# A minibinder against bacterial 5-hydroxyisourate hydrolase

The surface covered by this binder was a patch of strands and loops on a bacterial 5-hydroxyisourate hydrolase, where greasy side chains lay among polar groups and exposed backbone. Every structure and outcome here came from computation, and none from measurement.

The target: MKTKNFFIVLMLAIASVSFAQEAKYQLSSHILDITKGEPAPNVKISLSKQDLKGKWTLIDEKITDANGRIPDFLKETKEGNHNGIYKLTYFTEPYFTKLNQTSFYPFIEVVFEIKDGKHYHVPITLSAFGYATYRGN

The starting binder, 75 residues long: SSAIMAEIRAIFAAPVPERPARLAAFVAKHPNFNPNLLILLRQIVREGISLATIERSLEKLKDDFGDLLDDDDDQ

Folding the sequences together gives this model.
């Protein structure tokens, strides 16, 4: 069957089977530059947790790897859970400045809730004037 | 299914200005389509990205969608 890589990859994504295994870390993120089809490496991402009064406390801060990924937020422990409201802040402006582009966003914030012990993947697909986020793997 | 895939391919094979209307028709025809994939398709249509760039993007994103199709587990 002759198919383009796009439709083979999309078909595989639809038909993919999740492997049930315990993650060492409960939260991961990924940045893809959708206008180039390439990862955004060396981007700082901070993670904050909201307390009962609505204040944000910085928990962690890491830099995307060569594949635009941070796999290792929220190390799992046996002593508790990570349930709560979180914010990822993507410091994307320096990435665009390095490309000689002007972005609309000084940074991007994504707020979400962790409600169970399952793994959470919170990526963004990014352009200078727009982004999307979605529930990932 | 291969029929749904052919419909999606037709959207991105179309000229960039036609893609929004074609995606809207696709959504109307397939109201239960995977909502996470739909978010991505809407972004791709909005950005006016070449087919080659779309293919690179989806290759880099394949692991992001790996567990979205496990129909035995509610997320």

Binder helices 3 and 4 lay against target L32 to G37 and T125 to N137, and the starting model also touched the target's hydrophobic N-terminal stretch. Each mutant was made from, and compared with, the current lead, at first this starting design.

## Helices 3 and 4 across the strands

With N36Y+L40M+G66A, predicted affinity fell sharply. Binder N36 had hydrogen-bonded to the backbone of target R135 and rested against Y134, while L40 and G66 only grazed the target. The mutant could not be placed reliably, so no single substitution could be blamed.

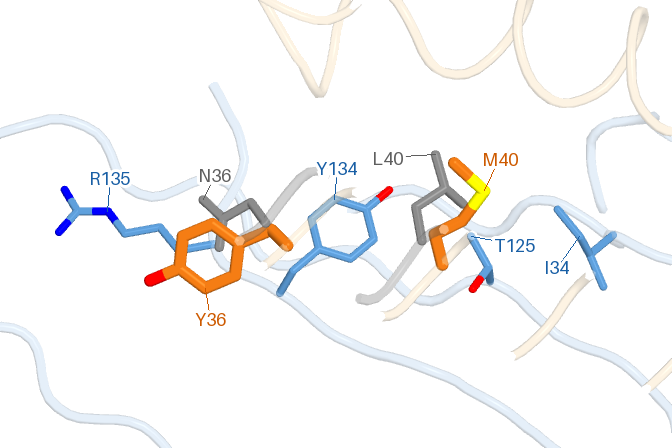
N36Y and L40M near target I34, T125, Y134 and R135, with old side chains gray, new ones orange and target residues blue. Each close-up shows one of several predicted models, with close polar atoms joined by dashes; only those that persist from model to model count as bonds in the text.

K60H ranked higher and became the current lead. The histidine, on helix 4, kept lysine's contact with target L32 and the backbone hydrogen bond to R69, and added P39 as the binder shifted. A compact ring probably fitted these nonpolar neighbors better than a flexible, charged chain.

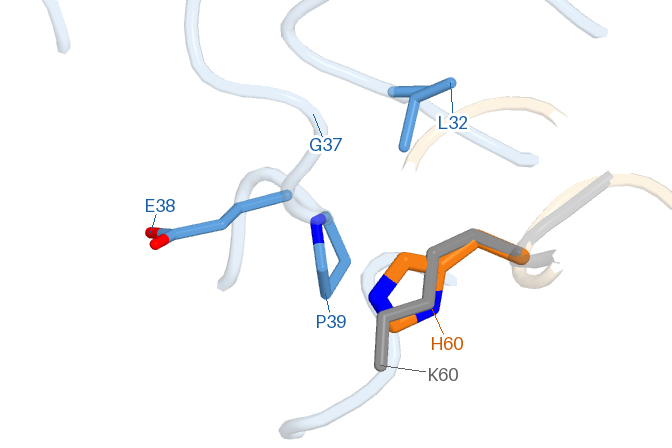
K60H with target L32, G37, E38 and P39.

Computed binding went down with S57T. Binder S57 had brushed target L32, I34 and G37, and threonine settled against L32. Target I34 meanwhile exchanged binder I44 for Q43, suggesting that the extra methyl disturbed the neighboring packing.

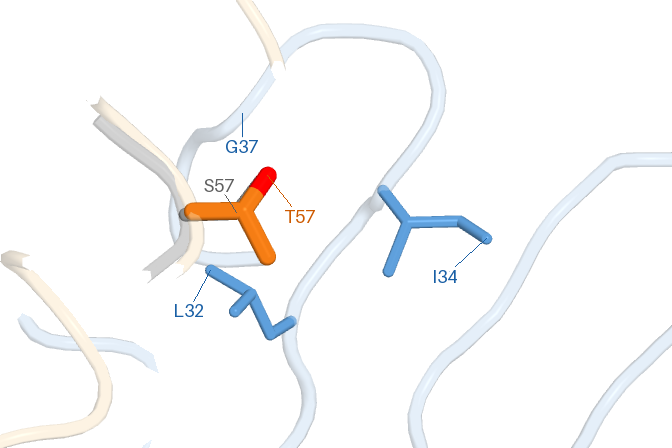
S57T with target L32, I34 and G37.

E47A was expected to be a much weaker binder. The glutamate on helix 3 had hydrogen-bonded to target S127, whereas alanine made no lasting contact. Its reach and polar tip were presumably both missed.

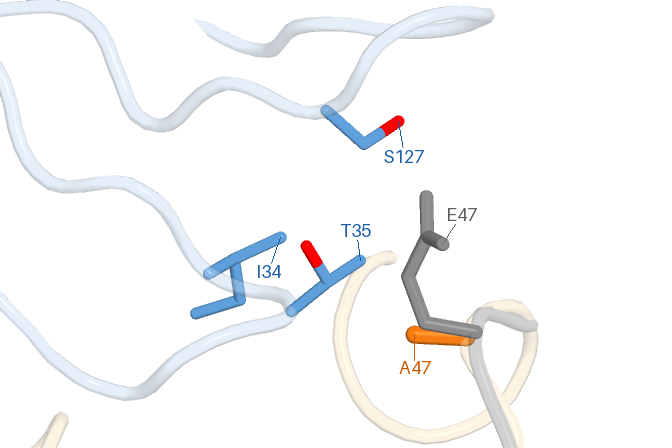
E47A with target I34, T35 and S127.

E47R+R56F+L61I ranked far lower. It replaced the binder's partner for target S127, an arginine bonded to the K36 backbone, and a leucine lying on L32 and T125. No dependable model of the complex emerged to separate these effects.

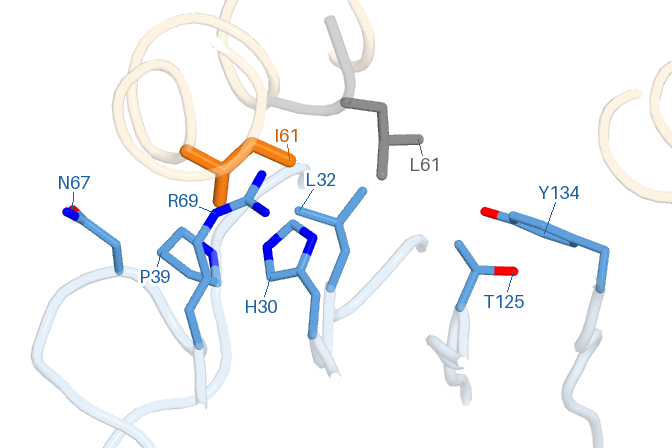
L61I, overlaid on the earlier pose, with target H30, L32, T125 and Y134.

N36Q left predicted affinity essentially unchanged, and the current lead stayed. The longer amide still lay against target Y134 but lost the hydrogen bond to the R135 backbone, so that bond appeared dispensable.

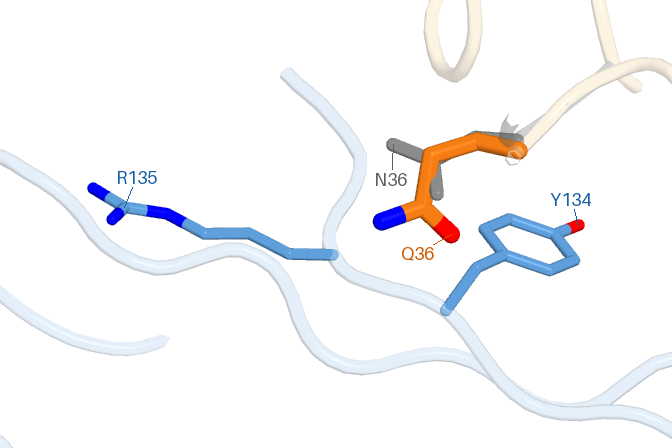
N36Q with target Y134 and R135.

For Q43V+I44W+E47D, computed binding went down steeply. Binder Q43 had hydrogen-bonded to both the side chain and backbone of target T125, which valine's side chain cannot do. Tryptophan also added bulk where I44 had met target I34, and aspartate shortened the reach toward S127. Any of these might have mattered, but the mutant's placement was too uncertain to tell.

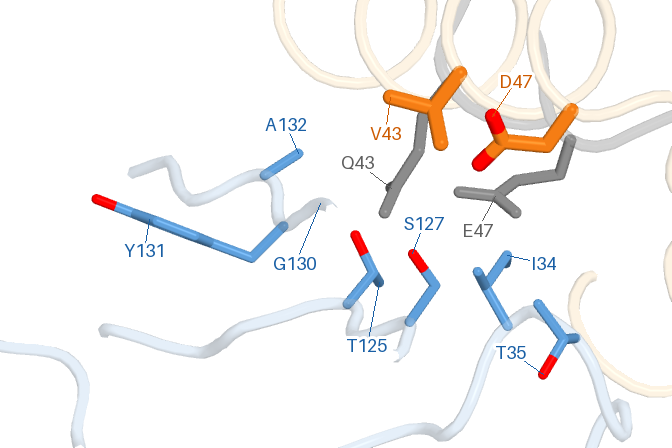
Q43V and E47D, overlaid on the earlier pose, with target I34, T125, S127 and A132.

I39V+Q43I+L61W ranked lower. Binder position 39 moved from target Y134 to A132, I43 gave up the T125 hydrogen bonds to lie on G130 and Y131, and W61 added I34 to leucine's contacts. The binder shifted, gaining a salt bridge from D63 to target R69 but losing hydrogen bonds to R135 and N137. The new packing apparently did not repay the losses.

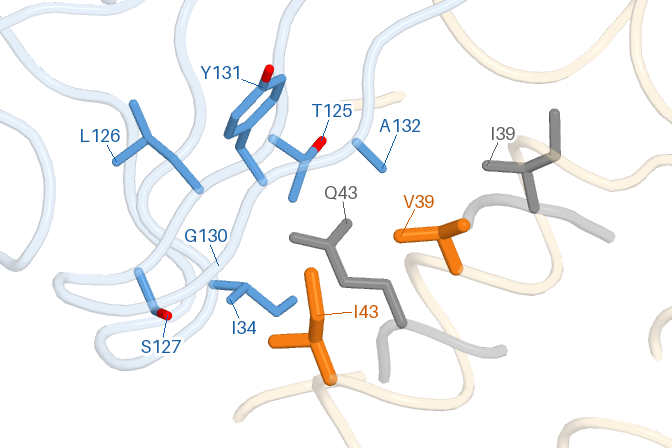
Q43I and I39V with target T125, G130, Y131 and A132.

Predicted affinity rose with F33V+L40V, the next current lead. Binder position 33, in a loop, had no stable contact in either form. The smaller V40 lay against target Y134, where leucine had met T125, and binder S57 gained a hydrogen bond to the I34 backbone. Trimming the side chains may have let the helices settle, though neither substitution was tested alone.

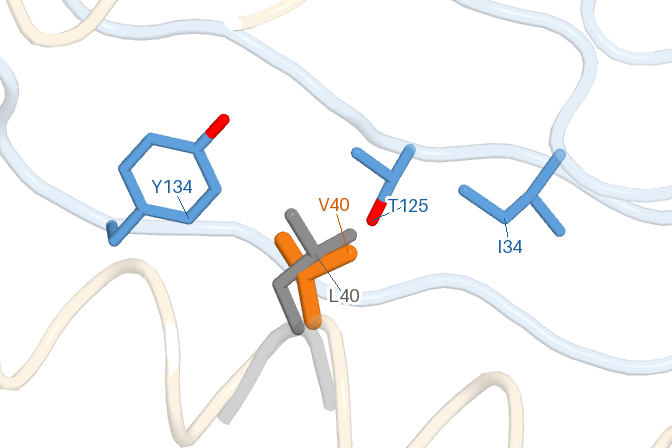
L40V with target I34, T125 and Y134.

## Around the I34 loop and the end of helix 4

I49V+S57R+L61F was expected to be a far weaker binder. It shortened binder I49 beside target T35, replaced the serine bonded to the I34 backbone, and put a ring where L61 met L32 and T125. Crowding was plausible, but there was no trustworthy model in which to check it.

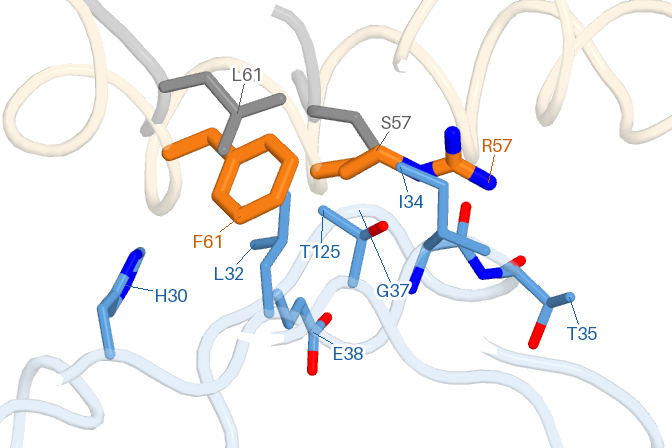
L61F and S57R, overlaid on the earlier pose, with target L32, I34, G37 and T125.

E47D+H60E also ranked much lower. Binder E47 by then only skimmed target T35 and S127, and aspartate made similarly faint contact. E60 still touched target L32 and P39, but its backbone bond to R69 disappeared, as did binder S57's bond to I34. A carboxylate near target E38 may have been unwelcome, although the shortening at 47 could also have contributed.

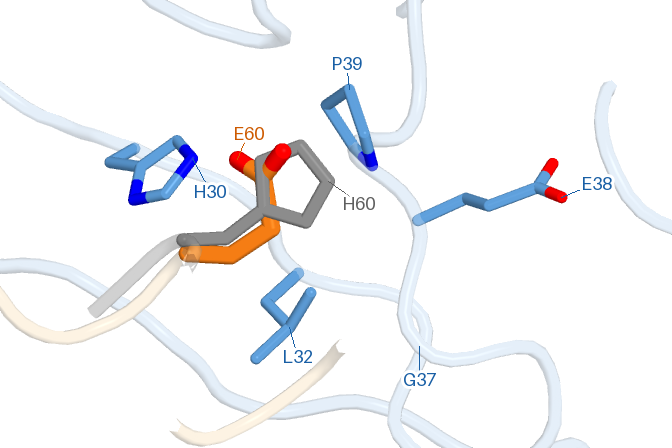
H60E with target L32, E38 and P39.

Computed binding dropped a long way with E47T+D64F. Threonine at 47 merely brushed target I34 and T35. Binder D64 had hydrogen-bonded to target H30 and H121 and formed a salt bridge with R69; phenylalanine instead spread over H30 to L32 and P123 to T125. Broader nonpolar contact evidently did not make up for the two lost acids.

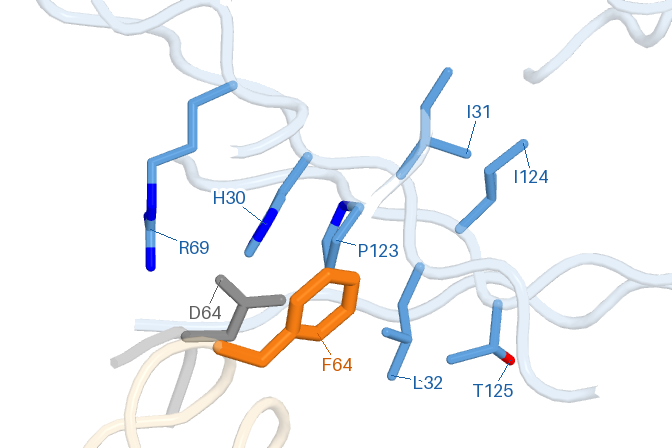
D64F with target H30, L32, R69, P123 and T125.

E59R+G66P+D67E ranked higher and took over as the current lead. Binder positions 59 and 67 stayed clear of the target, and P66 just reached N137. Elsewhere, V40 gained target T125, Q43 gained Y131 and T53 gained T35, while D64 lost its bonds to R69 and H121. Proline may have stiffened the loop after helix 4, but the credit belonged to the set.

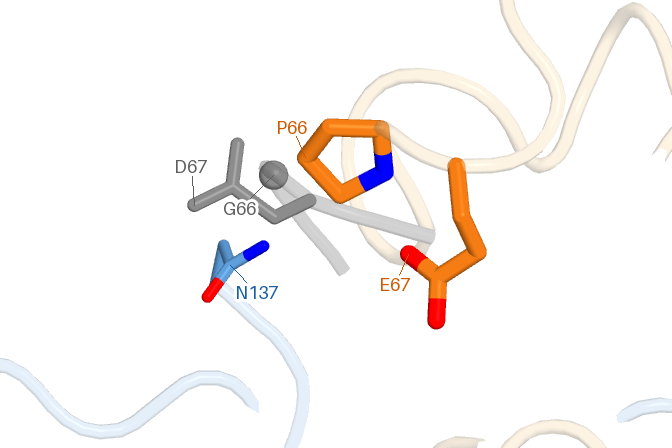
G66P and D67E near target N137, with the old binder overlaid on the new pose.

## The binder's periphery and the contact face

A6R+R22K+D72V ranked about level and was not kept. These binder positions, in helix 1, helix 2 and the tail, made no persistent contact before or after, which probably explained the indifference.

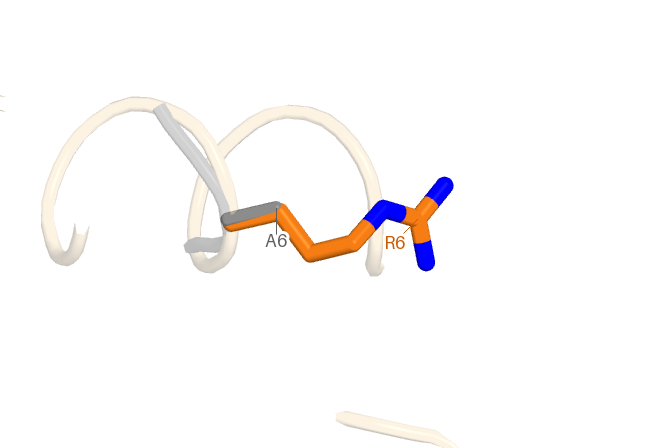
A6R, with no target residue close enough to draw.

With Q43R, predicted affinity fell heavily. Arginine abandoned glutamine's hydrogen bonds to target T125 and bonded instead to S127 and the G130 backbone. Binder I49, S57 and L61 each lost packing too. The long side chain seemed to overshoot a site that suited the shorter, neutral amide.

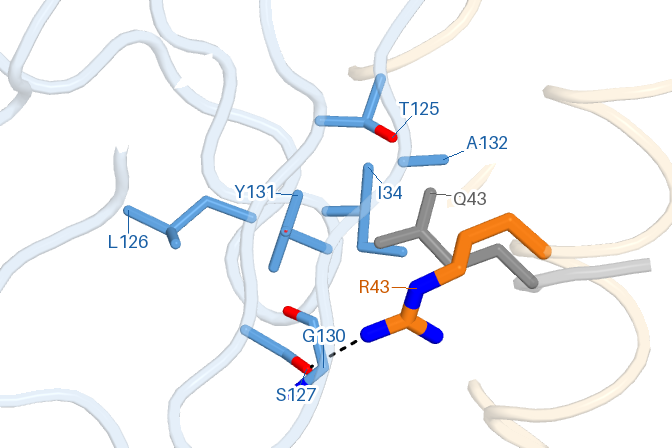
Q43R with target T125, S127, G130 and Y131.

I54V+D74E made no appreciable difference to computed binding, and the current lead stood. Neither binder position held on to the target, and L61 slipped off target T125 without evident cost.

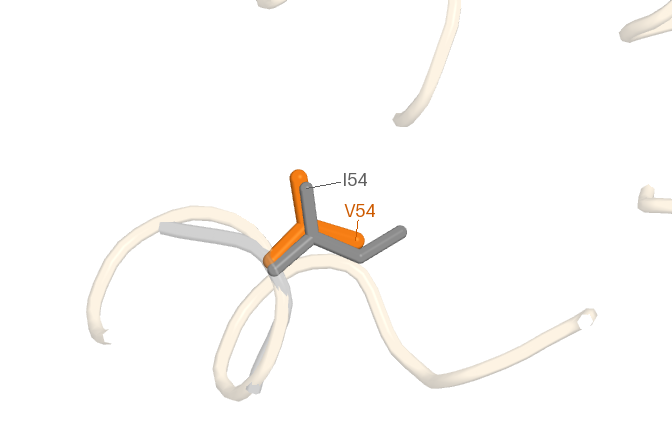
I54V, with no target residue near enough to show.

A6R+L68E likewise ranked alongside the current lead without replacing it. Both new charges lay away from the interface, and binder L61 again lost target T125, suggesting that this contact was minor.

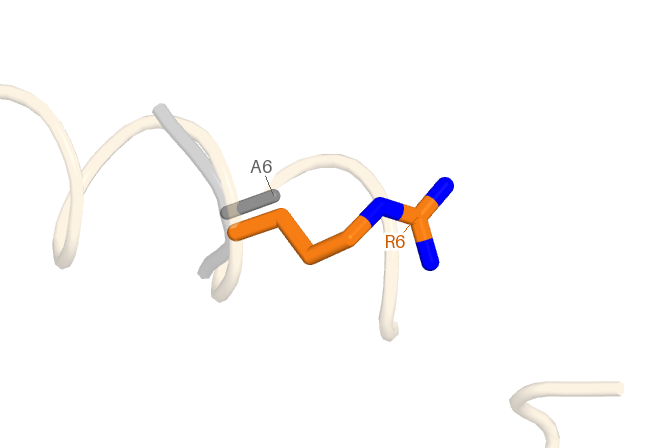
A6R, with no target residue in drawing range.

T53S was expected to be a weaker binder. The threonine on helix 4 had rested on target T35 and K36; serine kept K36 and hydrogen-bonded to the T35 backbone. However, binder E47 and I49 lost T35, and S57 lost its bond to I34. The methyl group probably helped seat this target loop.

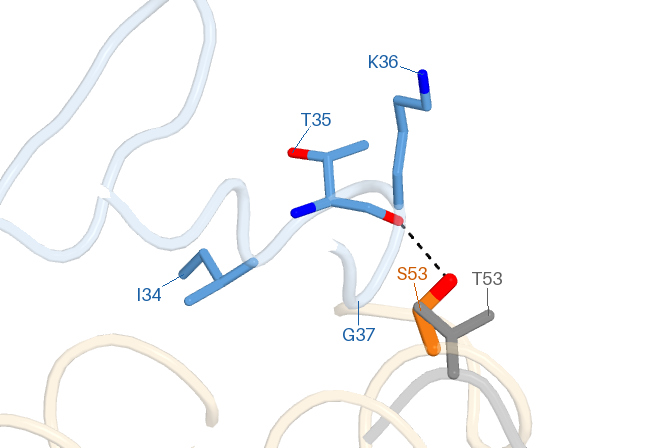
T53S with target I34, T35, K36 and G37.

Predicted affinity held steady with A3E+D72V, which was not retained. Both positions, near the binder's ends, remained without a regular partner on the target.

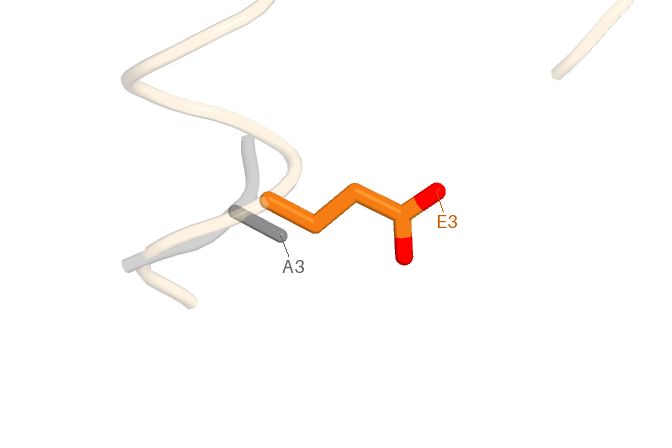
A3E, with no target residue nearby to draw.

## The interface as a whole

The best design carried F33V+L40V+E59R+K60H+G66P+D67E. It ranked far higher than the start, and its interface was modelled with confidence.

Its sequence: SSAIMAEIRAIFAAPVPERPARLAAFVAKHPNVNPNLLIVLRQIVREGISLATIERSLRHLKDDFPELLDDDDDQ

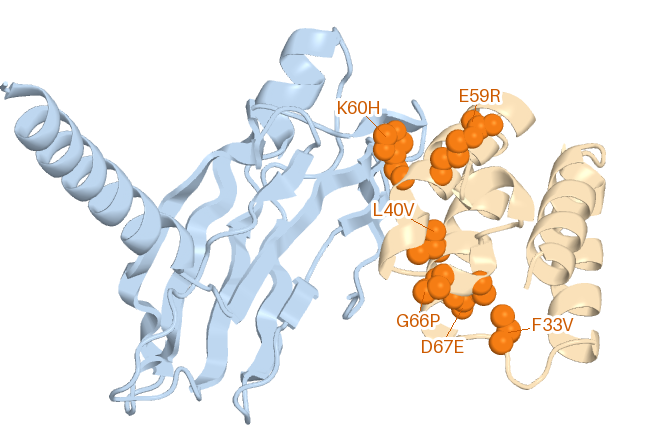
The final complex, with the target pale blue, the binder pale orange and side chains that differ from the start as orange spheres.

On helix 3, the predictions favored glutamine at 43, hydrogen-bonded to target T125, and glutamate at 47, reaching S127. Every mutant that changed either ranked lower, including the single substitutions Q43R and E47A. Modest nonpolar side chains surrounded them: V40 on target T125 and Y134, I44 on I34, and I49 on T35. Position 36 accepted either amide beside Y134.

On helix 4, they favored threonine at 53 against target T35 and K36, a small serine at 57 bonded to the I34 backbone, and histidine at 60 over L32 and P39. Binder R56 bonded to the K36 backbone, L61 lay on L32, and D64 ended up hydrogen-bonded to Y134 and N137, though these positions were only varied in combination.

What the predictions argued against was lengthening 43, stripping 47, trimming 53 or branching 57. Mutants with aromatic rings at 61 or 64 also fared poorly, with the cause less certain. Overall, the modelled target preferred closely fitting side chains that met its exposed backbone and hydroxyls over added bulk.